# Reading a minibinder interface on an HNH domain protein

Target, an HNH domain-containing protein from Campylobacterales (possibly a single domain of it): MQNSKTFGTCITCQRYTALTKHHLTPKKRHKKKTKKKIDNLDALIMVCRKCHDGIHDLYDERTLAEQFNTLEKIYADEALQKHFAWVGKCKK

Starting design, a helical minibinder of 93 residues: QSLEEELYEEYEELKELYRDVEEELKKKPSKLLEMIKRTIRALLDTVERLMKYMKDGKGDSADMKKNIKNMLANVKTTRIILKELLDKHKKKQ

This is the structural model for those sequences.
Amino acid sequence: MQNSKTFGTCITCQRYTALTKHHLTPKKRHKKKTKKKIDNLDALIMVCRKCHDGIHDLYDERTLAEQFNTLEKIYADEALQKHFAWVGKCKK
Amino acid sequence: QSLEEELYEEYEELKELYRDVEEELKKKPSKLLEMIKRTIRALLDTVERLMKYMKDGKGDSADMKKNIKNMLANVKTTRIILKELLDKHKKKQ
């Protein structure tokens, strides 16, 4: 099932590997704006464990929710790009 | 619609998106578009692998078909996200 063990292309490092969920928008925000759920169509992206861990290691949850709540912002961040590029060179 | 037809259709969708990104890159260099293009290439490679499994008869078991459908769903979801990002980029130009 997509919730537990999903294999595919990591959207941030492009490796074919096991994927996990990364929530771009906190669920607390979705609860307050439930009719706006379609405005957050890319609120969930699938990334590998190493990319997921790097996102949370570099930035706290408040910063992620406020400054990195879209894929565009994640792709534009130089520190994240450096981490994703390093992950992309991993053979696993 | 058969799984083989779904894979072929997704492959064609990915090729079209890839060409759209290349056309935008011809207009102006963009690191964002290079990231999108690289990701689409990886998706194309994945679908090619899945189509080969089906052609070789390795997708005949129910467990294998379920795995292929799950991987295809990830490809489709990722393509949709990348298409939206491309469209947003085009509006800013």

The site combines target strands (Phe7, Thr9, Gln14, Tyr16), loops (Ile11, Asn40 to Asp42) and a helical patch (Leu71, Glu72, Tyr75). The binder meets it with helices 2 and 3. All structures and binding changes here come from computer prediction, not from experiment.

Each variant is made from the working design, the best so far, and compared with it.

## 1. M35W

With M35W in helix 2, predicted affinity decreases. Binder Met35 rests on target Tyr75. Tryptophan also reaches target Ile11 and Leu71 and hydrogen-bonds to the Ile11 backbone, but binder Leu85 loses its hold on Tyr75. The bulky ring may gain its contacts at a neighbor's expense.

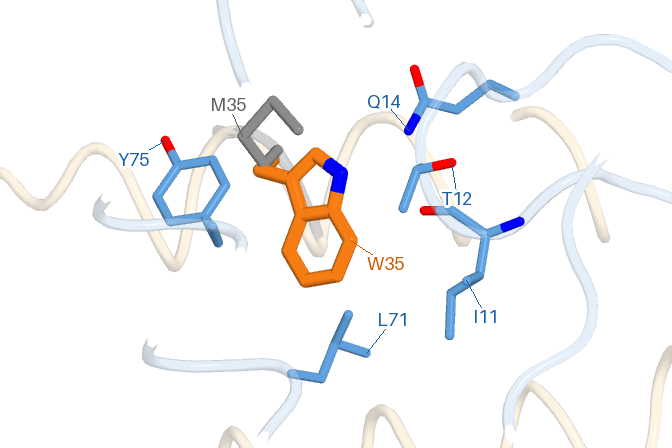
M35W, with the old side chain in gray, the new one in orange, and target residues, including Ile11, Leu71 and Tyr75, in blue. The close-ups each come from a single predicted structure, whose polar contacts are dashed; some don't hold up in repeat predictions, and the text doesn't count them.

## 2. A42E

A42E, also in helix 2, is predicted to be strongly deleterious. Alanine and glutamate both lie against target Gln14, so the contacts alone do not explain the drop. Plausibly, a larger, charged group fits poorly where a methyl group sat.

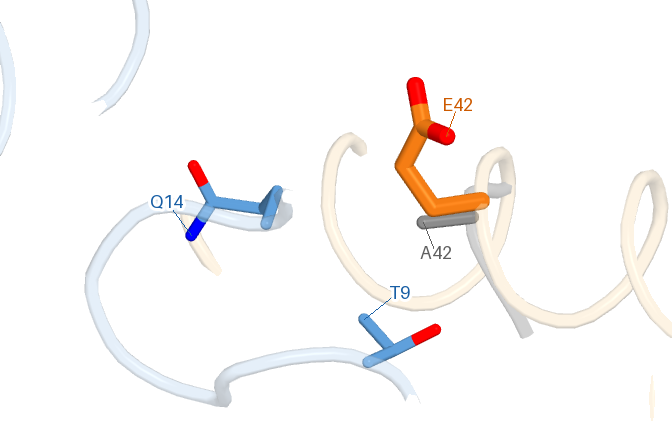
A42E beside target Thr9 and Gln14.

## 3. A42V/L82F

The pair A42V/L82F underperforms badly in silico. Binder Ala42 touches target Gln14, and Leu82, in helix 3, touches target Ile11. The variant cannot be placed reliably on the target. Both swaps add bulk, suggesting crowding, though either could be responsible.

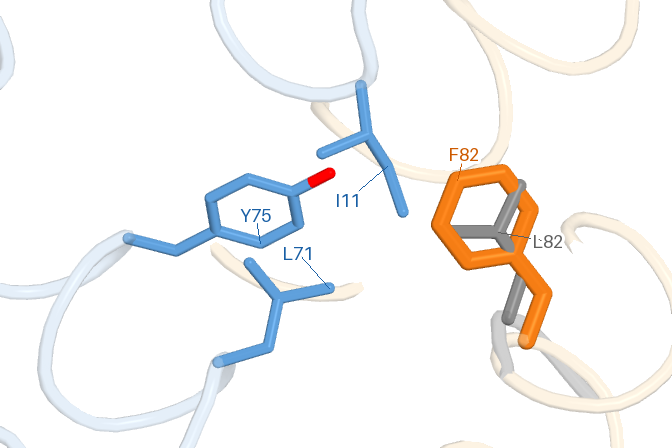
L82F with target Ile11, Leu71 and Tyr75.

## 4. A42K/E84H

Predicted affinity falls with A42K/E84H. In helix 3, His84 finds target Leu41, where glutamate had no stable partner. Lys42, however, only grazes target Thr9 and Gln14. Binder Thr39 lets go of target Ile11, and binder Thr46 of target Thr9 and Tyr16. The long lysine may be pushing helix 2 away.

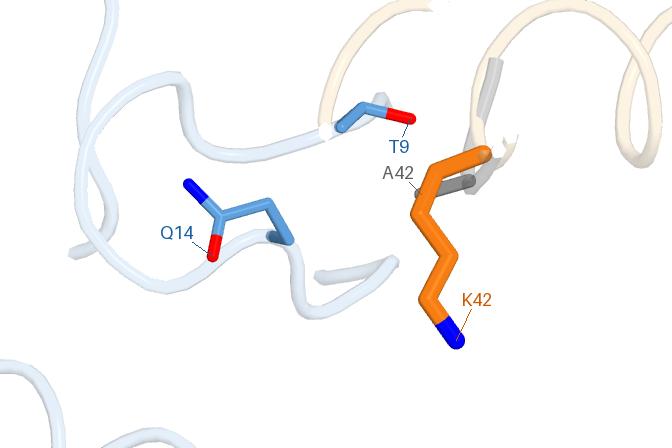
A42K near target Thr9 and Gln14.

## 5. L43K/I81Q

For L43K/I81Q, predicted affinity decreases sharply. Binder Leu43 (helix 2) lies on target Thr9 and Ile81 (helix 3) on target Ile11, and without them no trustworthy complex emerges. Burying polar groups costs them their water, which may explain the loss.

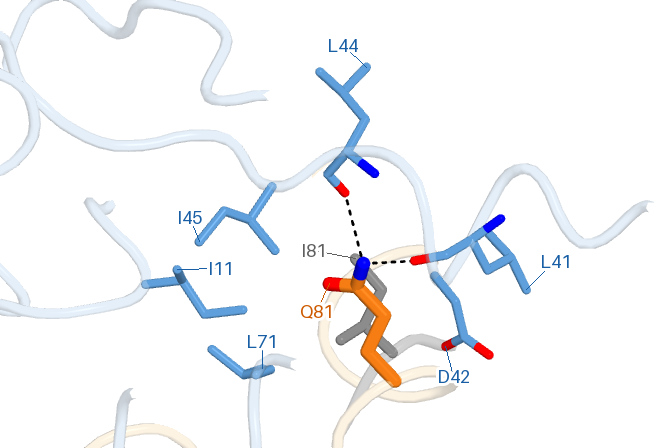
I81Q among target residues including Ile11, Leu44 and Ile45.

## 6. T46A/E84R

T46A/E84R outperforms the working design in silico and replaces it. In helix 2, Ala46 stays against target Tyr16 but gives up threonine's hydrogen bond to target Thr9. Arg84, like the glutamate before it, has no lasting partner. Elsewhere, binder Leu32 gains target Glu72, while binder Thr39 loses its packing against target Gln14.

The helix-friendly alanine may seat better, or arginine may suit nearby target Asp42. The contacts do not decide between these explanations.

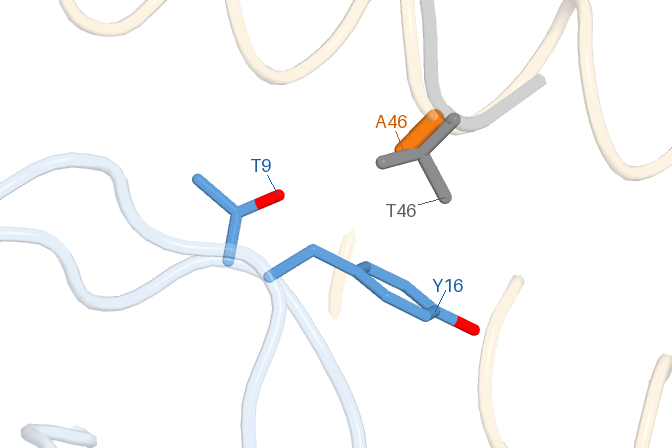
T46A with target Thr9 and Tyr16.

## 7. I81T/L82K

I81T/L82K is predicted to be highly deleterious. Both original helix 3 residues cover target Ile11, and the variant's binding mode is uncertain. A shorter polar residue and a charged one probably make a poor cover for this hydrophobic side chain.

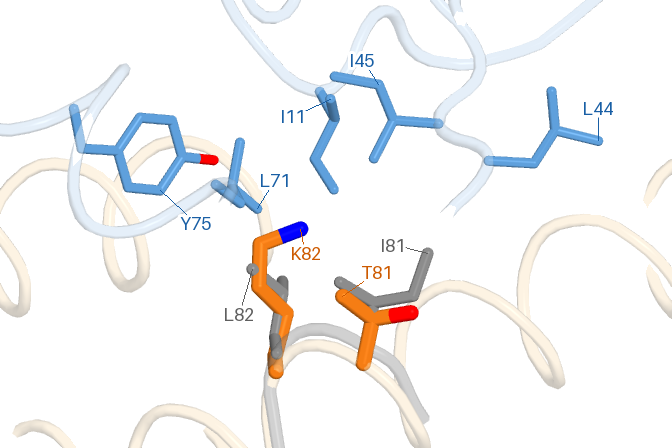
I81T/L82K laid onto the earlier design's pose, with target residues including Ile11, Leu71 and Tyr75.

## 8. I36V/A46I

Combining I36V/A46I in helix 2 lowers predicted affinity steeply. Val36 sits against target Tyr75, which isoleucine only brushed, and Ile46 retains target Tyr16. These contacts give no reason for the loss. Crowding at position 46 would fit the earlier alanine result, but neither swap is isolated.

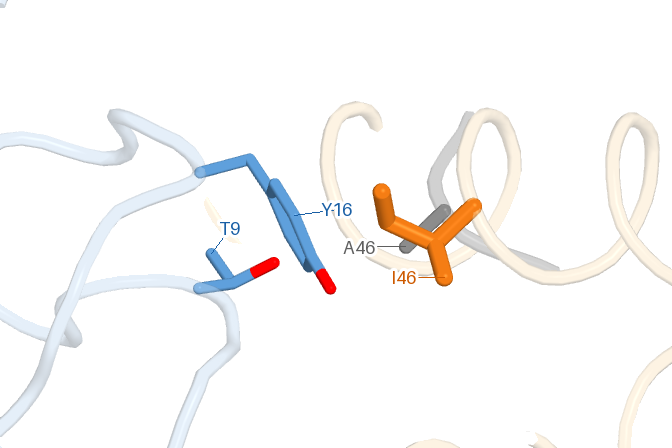
A46I beside target Thr9 and Tyr16.

## 9. N70D/M71Q

Predicted affinity increases with N70D/M71Q in helix 3, and this becomes the working design. Binder position 70 makes no consistent contact before or after. Binder Met71 rests on target Tyr16, whereas Gln71 hydrogen-bonds to it. An amide suits tyrosine's hydroxyl and is the likelier source of the gain, although Asp70 may contribute.

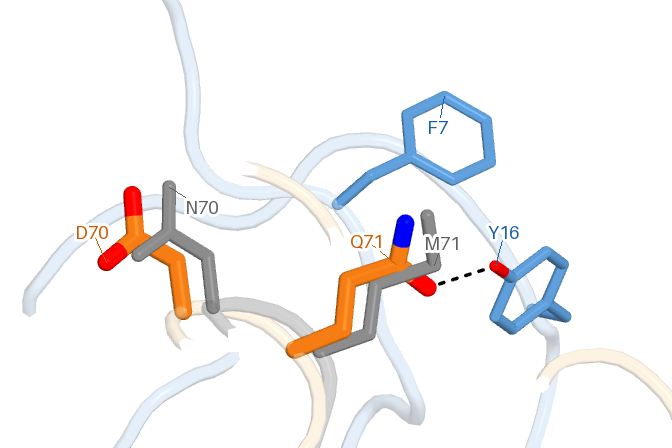
N70D/M71Q with target Phe7 and Tyr16.

## 10. G57A/K88R

G57A/K88R is predicted to be neutral and is not kept. Binder loop position 57 stays clear of the target. In helix 3, Arg88 loses lysine's salt bridge to target Glu72. Meanwhile, binder Arg38 hydrogen-bonds to target Gln14, binder Gln71 meets target Phe7, and binder Arg84 pairs with target Asp42. Gains and losses may cancel.

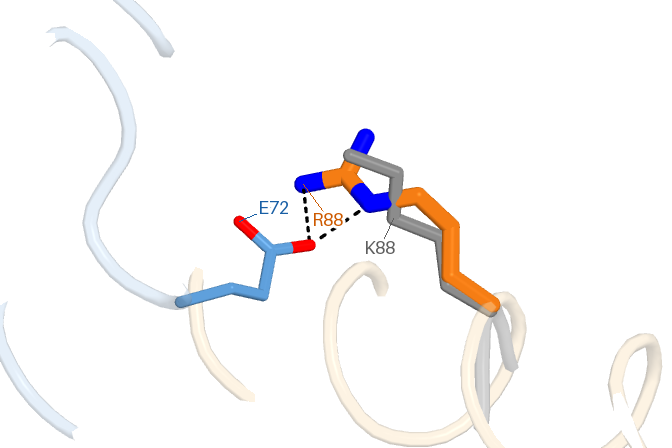
K88R and target Glu72.

## 11. L32F/I80L

In silico, L32F/I80L underperforms. Leu32, in helix 2, leans on target Tyr75, and phenylalanine touches both Tyr75 and Glu72. Binder position 80, in helix 3, has no regular partner either way. The contacts leave the decline unexplained.

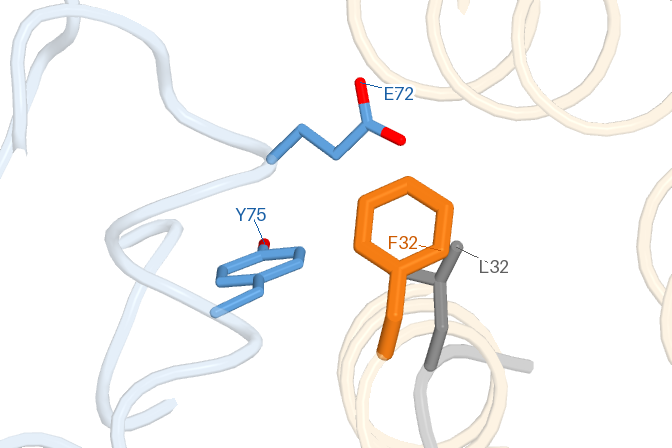
L32F with target Glu72 and Tyr75.

## 12. L32E/R38K

The helix 2 swaps L32E/R38K reduce predicted affinity. Lys38 lies against target Gln14, as arginine did. Glu32 gives up leucine's contact with target Tyr75 and brings a negative charge close to target Glu72. Lost packing and repulsion are the likely causes.

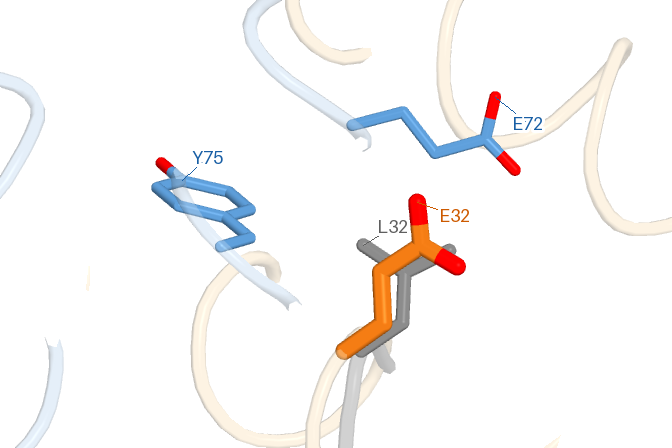
L32E near target Glu72 and Tyr75.

## 13. R41E

R41E leaves predicted affinity essentially unchanged, so the working design stands. Neither residue at this helix 2 position engages the target steadily, which may be why a charge reversal is tolerated. A salt bridge appears between binder Arg84 and target Asp42, without evident benefit.

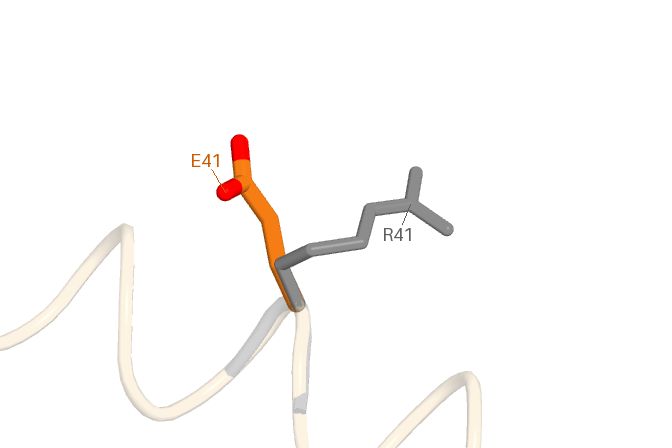
R41E, with no target residue close enough to be drawn.

## 14. A42L

A42L brings a large decrease in predicted affinity. Alanine's contact with target Gln14 gives way to a complex that cannot be modelled with confidence. Leucine is uncharged and is the only swap here, so size looks like the problem. Glutamate, valine and lysine, all larger than alanine, fit that reading.

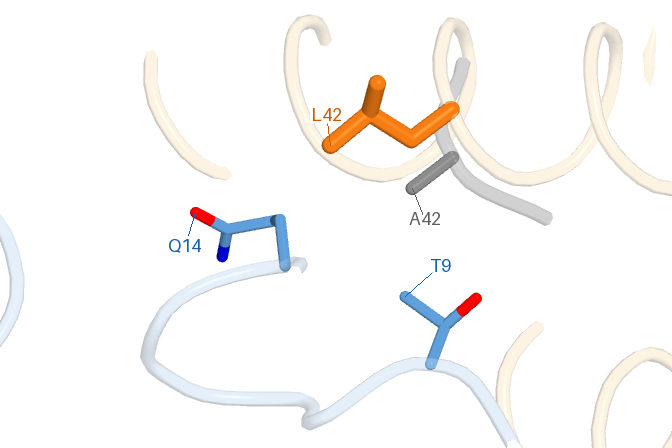
A42L beside target Thr9 and Gln14.

## 15. R84Y

R84Y is predicted to be beneficial and joins the working design. By now, binder Arg84 touches target Leu41. Tyrosine spreads across target Asn40, Leu41 and Asp42 and hydrogen-bonds to Asn40, while binder Ile81 also reaches Asp42. A broad ring with a polar tip appears well matched to this partly hydrophobic, partly polar loop.

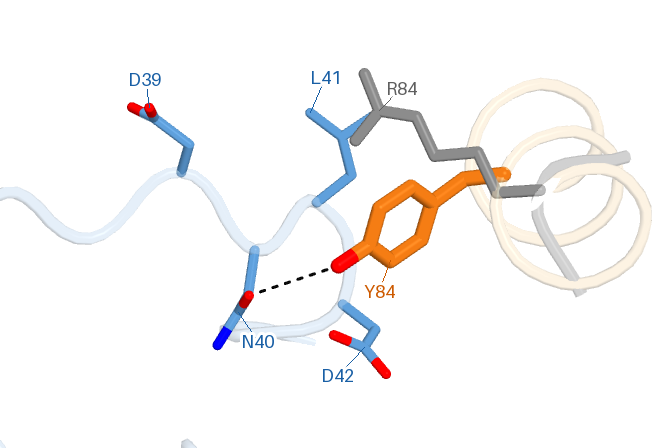
R84Y with target Asp39, Asn40, Leu41 and Asp42.

## 16. L32R/K92E

With L32R/K92E, predicted affinity drops. Arg32 keeps leucine's contacts with target Glu72 and Tyr75. Near the end of helix 3, Glu92 turns a salt bridge with Glu72 into a meeting of like charges, the probable cause. Binder Lys88 now pairs with Glu72 and binder Ile36 reaches Tyr75, apparently without making up the difference.

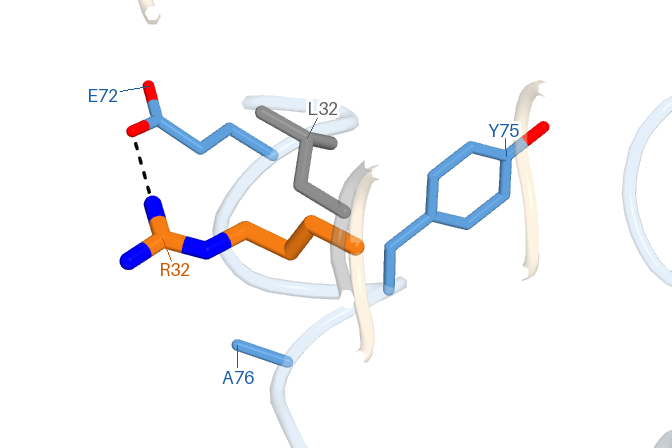
L32R with target Glu72, Tyr75 and Ala76.

## 17. T39A

T39A, in helix 2, is predicted to be deleterious. Binder Thr39 fits against target Ile11 and Gln14 and hydrogen-bonds to Gln14. Alanine only skims these residues and Tyr75. Threonine's methyl and hydroxyl seem to serve the hydrophobic and polar partners together.

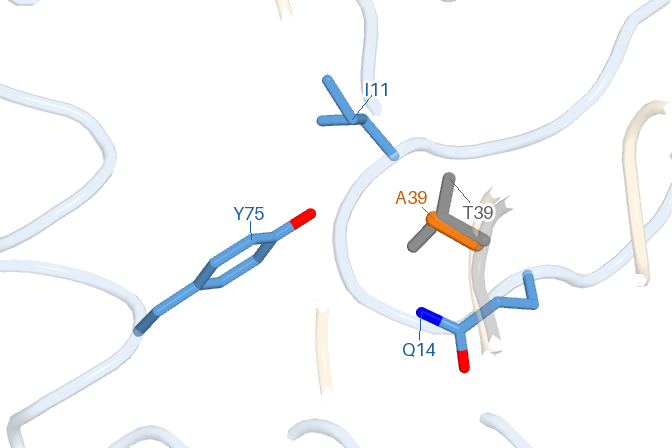
T39A with target Ile11, Gln14 and Tyr75.

## What the target wants

The best design is variant 15, which carries T46A/N70D/M71Q/E84Y relative to the start. It far outperforms the starting design in silico, and its interface is predicted with confidence.

Final sequence: QSLEEELYEEYEELKELYRDVEEELKKKPSKLLEMIKRTIRALLDAVERLMKYMKDGKGDSADMKKNIKDQLANVKTTRIILKYLLDKHKKKQ

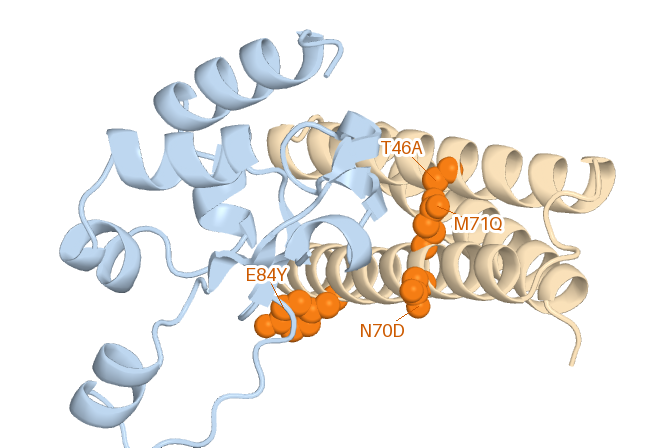
The final complex, with the target in pale blue, the binder in pale orange, and side chains that differ from the start as orange spheres.

The predictions favor a close-fitting, largely hydrophobic cover for target Ile11, supplied by binder Thr39, Thr78, Ile81 and Leu82. Binder Leu43 lies on target Thr9, and binder Leu32, Met35 and Leu85 surround target Tyr75. Alanine is preferred at binder position 42, and probably at 46, though that evidence comes from paired swaps.

Around this core, the favored polar groups have specific partners. Binder Thr39 bonds to target Gln14, binder Gln71 to target Tyr16, and binder Lys92 to target Glu72. Binder Asn74, never varied, bonds to the backbone of target Thr9. At binder position 84, tyrosine supplies both a ring for the target's Asn40 to Asp42 loop and a hydrogen bond.

The predictions argue against anything larger than alanine at binder position 42, tryptophan at 35 and alanine at 39. Paired swaps also warn against polar replacements at binder positions 43, 81 and 82, and against acidic side chains near target Glu72.